# A nanobody against the molybdopterin synthase sulfur carrier subunit

This site on the bacterial molybdopterin synthase sulfur carrier subunit poses a problem of mixed chemistry. Arginines lie beside acidic residues, among nonpolar side chains and exposed backbone, so a charge that suits one neighbor may repel the next. All structures here are models, and the effects on binding are computed estimates that no experiment has checked.

Target sequence: MIAVRFFASLRDAVGTAGLDLGSSRMPADLDGLLCVLRERLDGEAYAAITGASVRIAVNQTLVEGNAALTAGDEVAFLPPVSGG

Starting nanobody: QVQLQESGGGLVQAGGSLRLSCAASGSISSSNIMGWYRQAPGKQRELLASIDDKDFEIYADSVKDRFTISRDNAKNTVYLQINSLKPEDTAVYYCNSRDPRSYSDEDNYWGQGTQVTVSS

Numbering is sequential along each chain, with no antibody scheme. At the start, the binder's CDR2 runs along target residues L19 to G22 and surrounds target R40. CDR3 meets target R38 to L41, while the framework reaches target R5, D12, G18 and D20. Every mutation is in the binder, and each mutant is built from and compared with the incumbent, the best design so far.

## 1. Y103F

Y103 in CDR3 lies against target R38 and hydrogen-bonds to it. With phenylalanine, predicted binding is essentially unchanged, and the starting design stays. The ring keeps its contact without the hydroxyl, suggesting that the hydrogen bond contributes little.

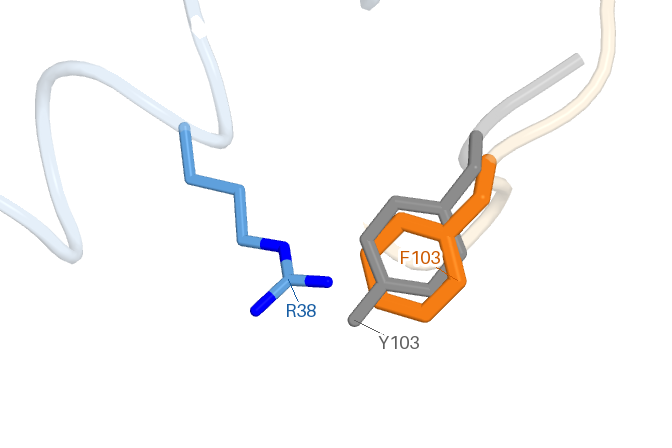
Y103F beside target R38, with the old side chain in gray, the new one in orange and the target in blue. Only one of the repeated predictions is pictured each time, with dashes for its possible hydrogen bonds; the text counts only contacts that most of the models share.

## 2. F56Y and R98K

F56 in CDR2 nestles against target L21, G22, R25 and V36, its backbone bonded to R40. R98 in CDR3 hydrogen-bonds to the backbone of target E39 and L41. The modelled interface improves, and this mutant becomes the incumbent.

Y56 gives up V36 but hydrogen-bonds to the G22 backbone, which binder E57 releases. K98 keeps the arginine's bonds and adds the target R38 backbone. Either new bond could explain the gain.

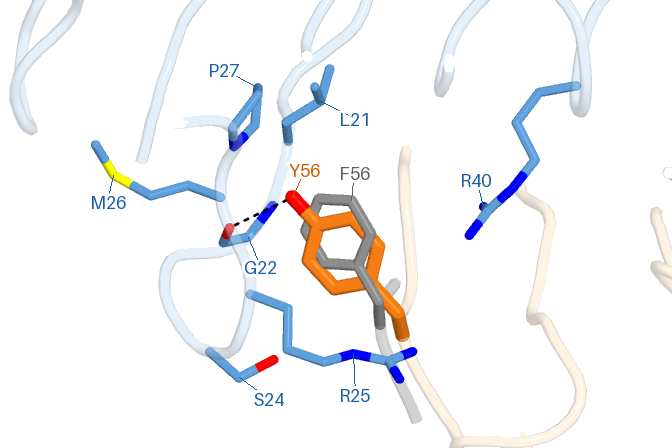
F56Y among target L21, G22, R25 and R40.

## 3. I51L and Y56R

In CDR2, I51 only grazes target R40, while Y56 rests on L21, G22 and R25. The pair is predicted to impair binding severely and is dropped. L51 remains peripheral, but R56 loses L21 and G22 and brings positive charge close to R40. Repulsion and lost packing are plausible causes, though the leucine may contribute.

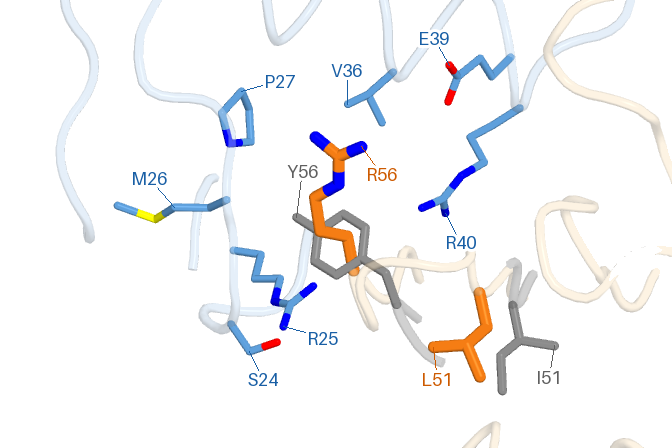
Y56R and I51L near target R25, V36 and R40.

## 4. I58V

I58 in CDR2 contacts target L21 and R40. Shortening it makes no appreciable difference to the modelled interface, so isoleucine stays. V58 keeps those neighbors and also touches L19, so the extra methyl group seems dispensable.

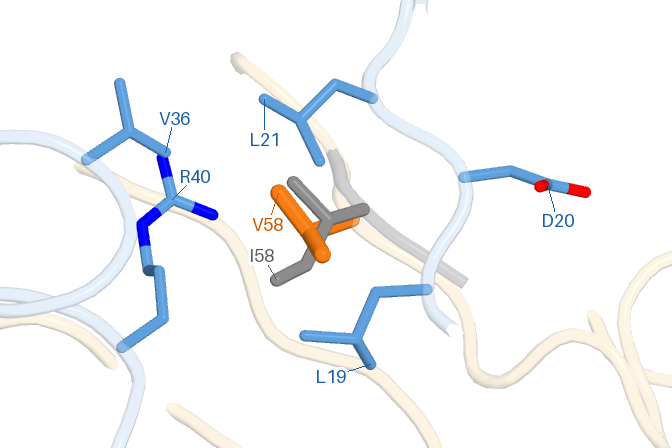
I58V beside target L19, L21 and R40.

## 5. S50I, Y56L and Y103K

S50 in CDR2 hydrogen-bonds to target R40, Y56 sits by G22 and R25, and Y103 leans on R38. Predicted binding is about level, and the incumbent is retained.

The nanobody, however, adopts a different pose. I50 meets target F7 and L78, L56 meets F7, and K103 has no stable partner. Nonpolar replacements may favor this greasier patch, so the tie says little about tolerance at the original site.

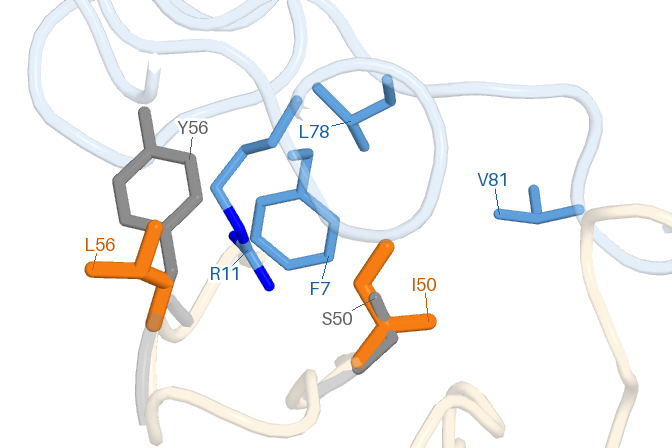
Y56L and S50I near target F7 and L78, with the old binder laid onto the new pose.

## 6. I51L and D52K

I51 sits at the fringe of target R40, and its CDR2 neighbor D52 forms salt bridges with R25 and R40. The modelled interface deteriorates sharply, and neither mutation is kept.

K52 pairs with target E39 instead, while binder K54 loses R25 and Y56 loses its bond to G22. Reversing a charge between arginines is the likely cost, although L51 has not been tested alone.

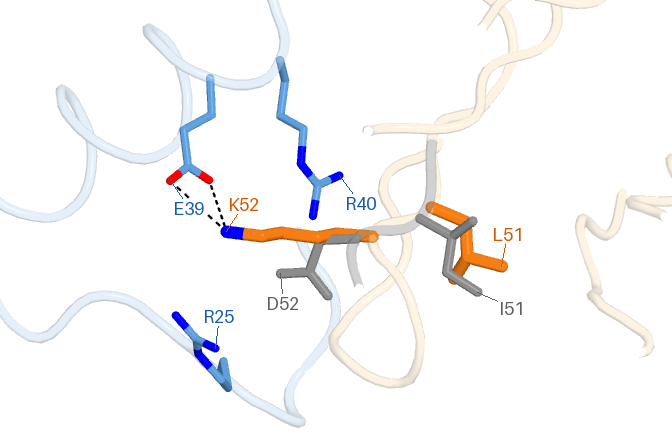
D52K and I51L near target R25, E39 and R40.

## 7. S50G and Y56F

The hydroxyls of S50 and Y56 hydrogen-bond to target R40 and the G22 backbone, respectively. Removing them is predicted to impair binding greatly, and the incumbent stands. The model cannot place this mutant reliably, so there are no contacts to interpret. Since the starting design bound in a defined modelled pose with F56, suspicion falls on the glycine, which removes a bond and may loosen the strand.

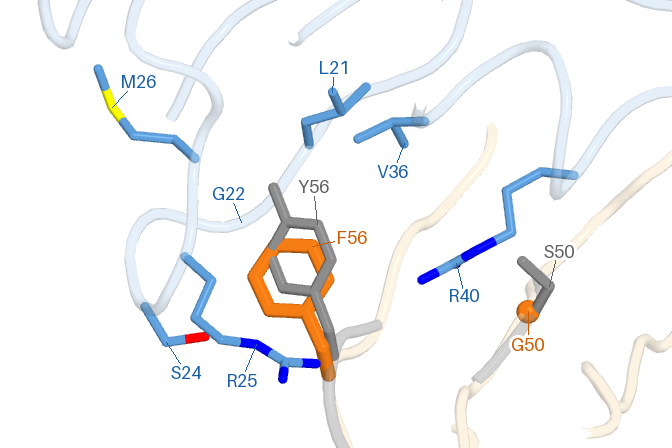
Y56F and S50G near target G22, R25 and R40, with the mutant laid onto the earlier design's pose.

## 8. S50E

S50 offers target R40 a small, neutral hydrogen-bond partner. With glutamate the modelled interface deteriorates, and serine is retained. E50 forms a salt bridge with R40, but the pose shifts, separating binder Q44 from target D12 and binder K54 from R25. The longer side chain may not fit without displacing its surroundings.

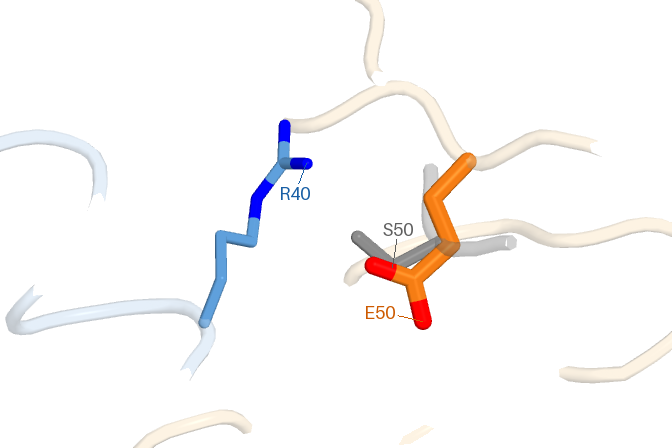
S50E beside target R40.

## 9. Y59V

Y59 in CDR2 pairs with target D20 through a backbone hydrogen bond. Valine is predicted to improve binding and is carried forward.

The backbone bond persists. Binder Y56 now reaches target M26 and V36, and E57 regains G22, although Q44 loses its hydrogen bond to D12. Valine favors extended backbone conformations and may help CDR2 settle along the target strand.

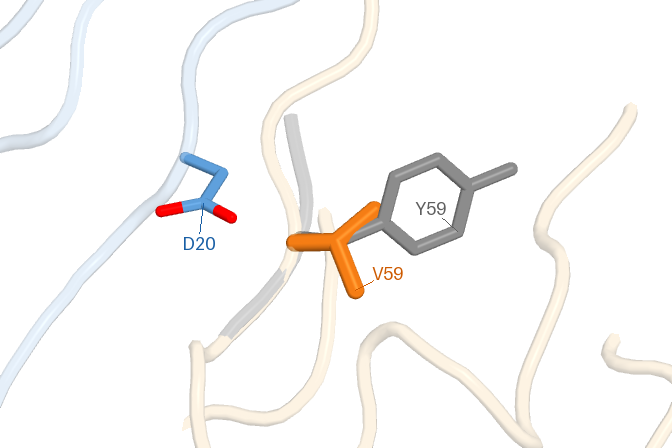
Y59V opposite target D20.

## 10. I58A, Y103R and E106A

I58 lies against target L19, L21 and R40. In CDR3, Y103 now only brushes R38, and E106 has no lasting contact. The modelled interface improves, giving a new incumbent with all three mutations.

The contacts do not explain why. A58 makes only light contact, R103 approaches the like-charged R38, and A106 remains free. A more positive CDR3 might suit acidic target E39, D42 and E44, but no mutation is isolated.

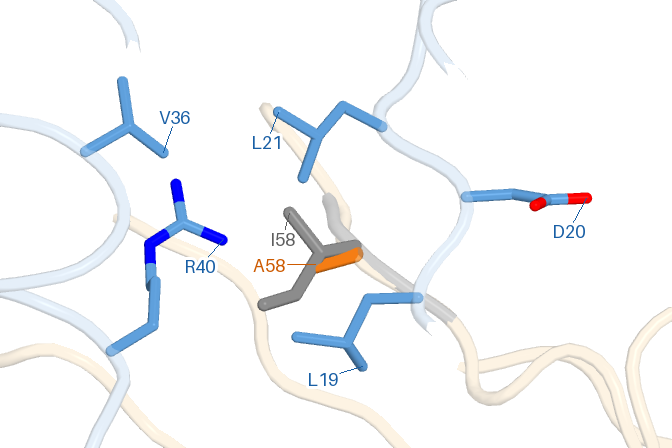
I58A near target L19, L21 and R40.

## 11. D52G and Y56M

D52 bridges target R25 and R40, while Y56 bonds to G22 and touches R25, M26 and V36. Predicted binding falls steeply, so the incumbent remains.

G52 has no salt bridges, and M56 keeps only V36 and the backbone bond to R40. Binder K54 now faces the like charge of R25, which the aspartate may previously have offset. Either mutation could account for much of the loss.

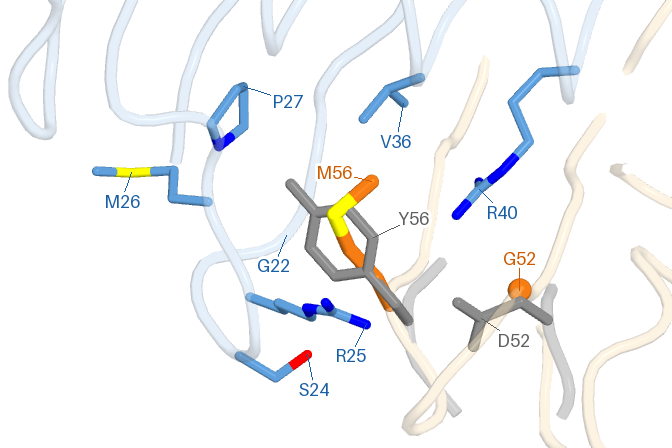
Y56M and D52G near target G22, R25, V36 and R40.

## 12. A58V

A58 lightly touches target D20, L21 and R40. Valine leaves the modelled interface about as good as before, and alanine stays. V58 restores packing with L19, L21 and R40 to no evident benefit. Together with mutant 4, this suggests that bulk matters little here.

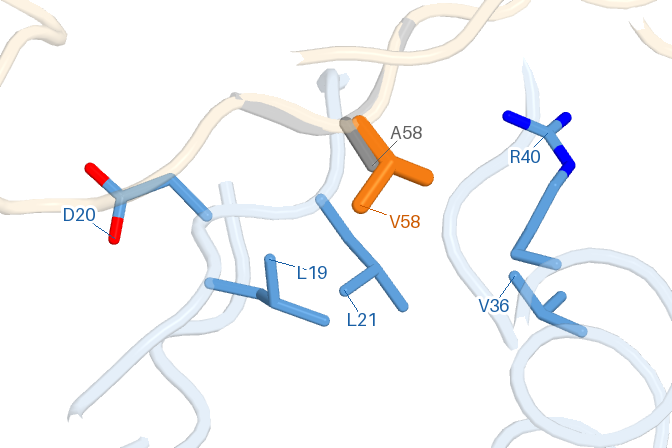
A58V beside target L19, L21 and R40.

## 13. Y56Q

Y56 spreads across target G22, R25, M26 and V36 and hydrogen-bonds to the G22 backbone. Glutamine is predicted to impair binding and is not adopted. Q56 hydrogen-bonds to R40 and to the backbone of S24 and R25, but loses the ring's packing. Polar bonds apparently cannot replace that broad surface.

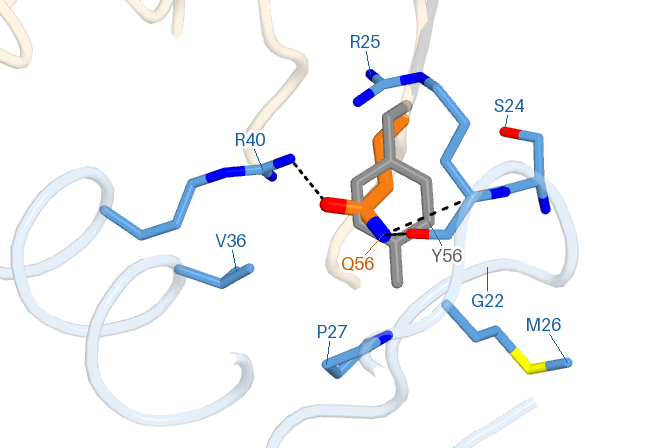
Y56Q among target G22, S24, R25 and R40.

## 14. V59L and D105T

V59 holds the backbone pairing with target D20. D105 in CDR3 hydrogen-bonds to the G43 backbone and touches D42 despite their like charges. The modelled interface deteriorates, and both original residues stay.

L59 preserves the pairing, whereas T105 has no consistent contact. Losing the G43 bond may outweigh any relief of repulsion, or leucine's weaker strand preference may matter.

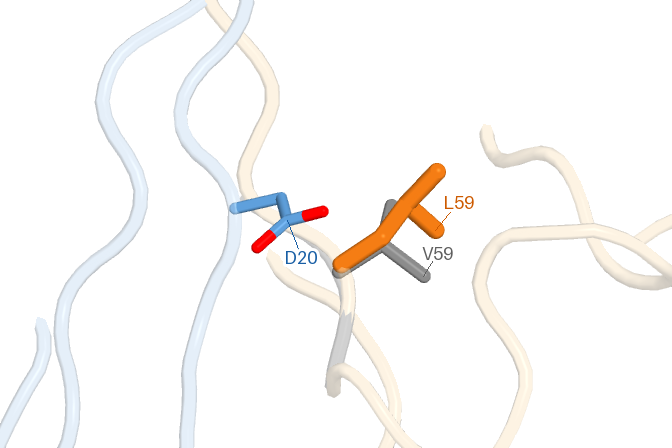
V59L opposite target D20.

## 15. K54N and E57D

In CDR2, K54 rests against target R25, and E57 pairs its backbone with G22. These mutations are predicted to impair binding, leaving the incumbent in place.

D57 keeps the pairing, but N54 loses contact. Binder D52 also loses its salt bridge to R25, and Y56 trades its G22 bond for the R25 backbone. Even conservative changes seem able to unsettle this loop.

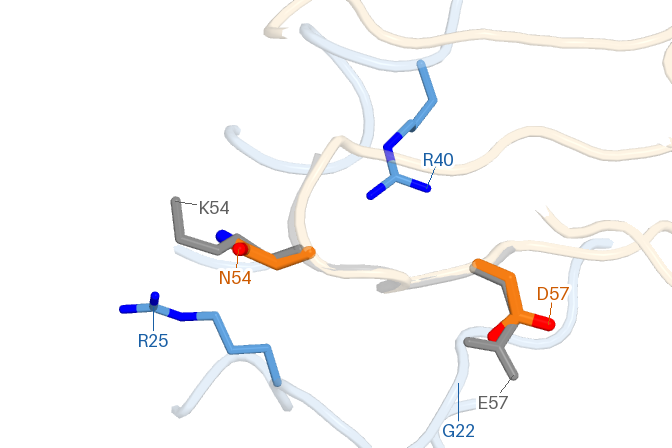
E57D and K54N near target G22, R25 and R40.

## 16. I33L, K98R and R103H

I33 in CDR1 contacts target E39 and R40, K98 now lies against E39, and R103 sits near R38. The modelled interface deteriorates badly, and the mutant is set aside.

R98 and H103 add hydrogen bonds to the target backbone between R38 and L41. Meanwhile, L33 loses E39, and binder D105 leaves D42 and G43. Those losses may outweigh the new bonds, but the contacts do not clearly explain so large a drop.

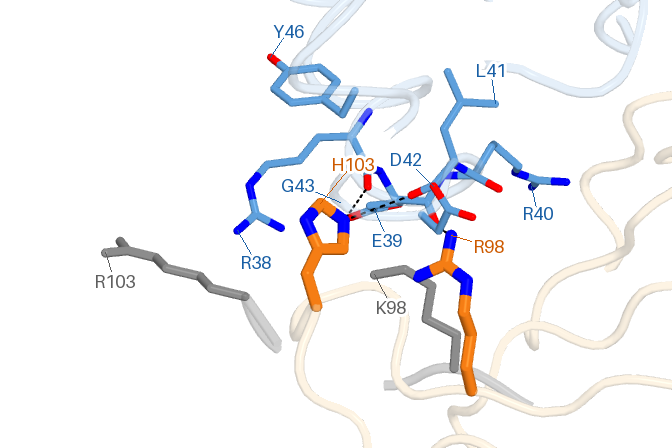
K98R and R103H near target R38, E39, L41, D42 and G43.

## The resulting design

Mutant 10 is the best overall, carrying F56Y, I58A, Y59V, R98K, Y103R and E106A. It is predicted to bind far better than the start, with a confidently modelled interface.

Final sequence: QVQLQESGGGLVQAGGSLRLSCAASGSISSSNIMGWYRQAPGKQRELLASIDDKDYEAVADSVKDRFTISRDNAKNTVYLQINSLKPEDTAVYYCNSKDPRSRSDADNYWGQGTQVTVSS

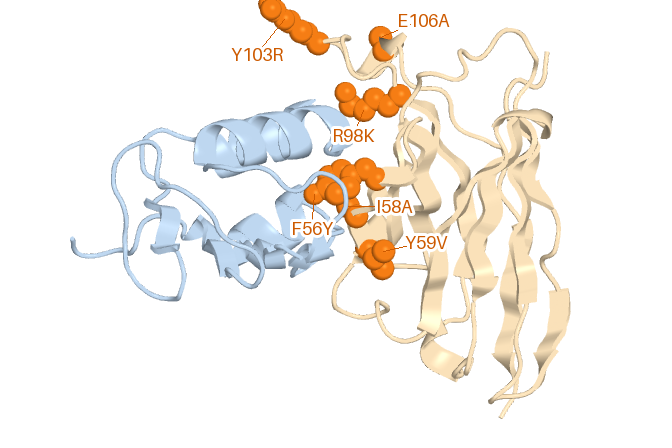
The final complex, with the target in pale blue, the binder in pale orange and side chains that differ from the start as orange spheres.

## What this target wants

The predictions favor a CDR2 built around target R25 and R40: a small hydroxyl at binder position 50, an acid at 52, and an aromatic ring at 56, with tyrosine able to bond to target G22. Binder positions 57 and 59 supply backbone pairing with target G22 and D20. Valine outperforms tyrosine at 59, while alanine, valine and isoleucine all appear acceptable at 58.

Framework D61 and K64 form salt bridges with target R5 and D20, though neither was varied. Binder I33, K54, K98 and D105 seem worth preserving, on evidence from combined mutations only.

The models argue against glutamate at 50 and glutamine at 56 and, less directly, against glycine at 50 or 52 and positive charge at 52 or 56. Added hydrogen bonds or salt bridges bring no predicted benefit in these mutants when they come with the loss of ring packing or a shifted pose.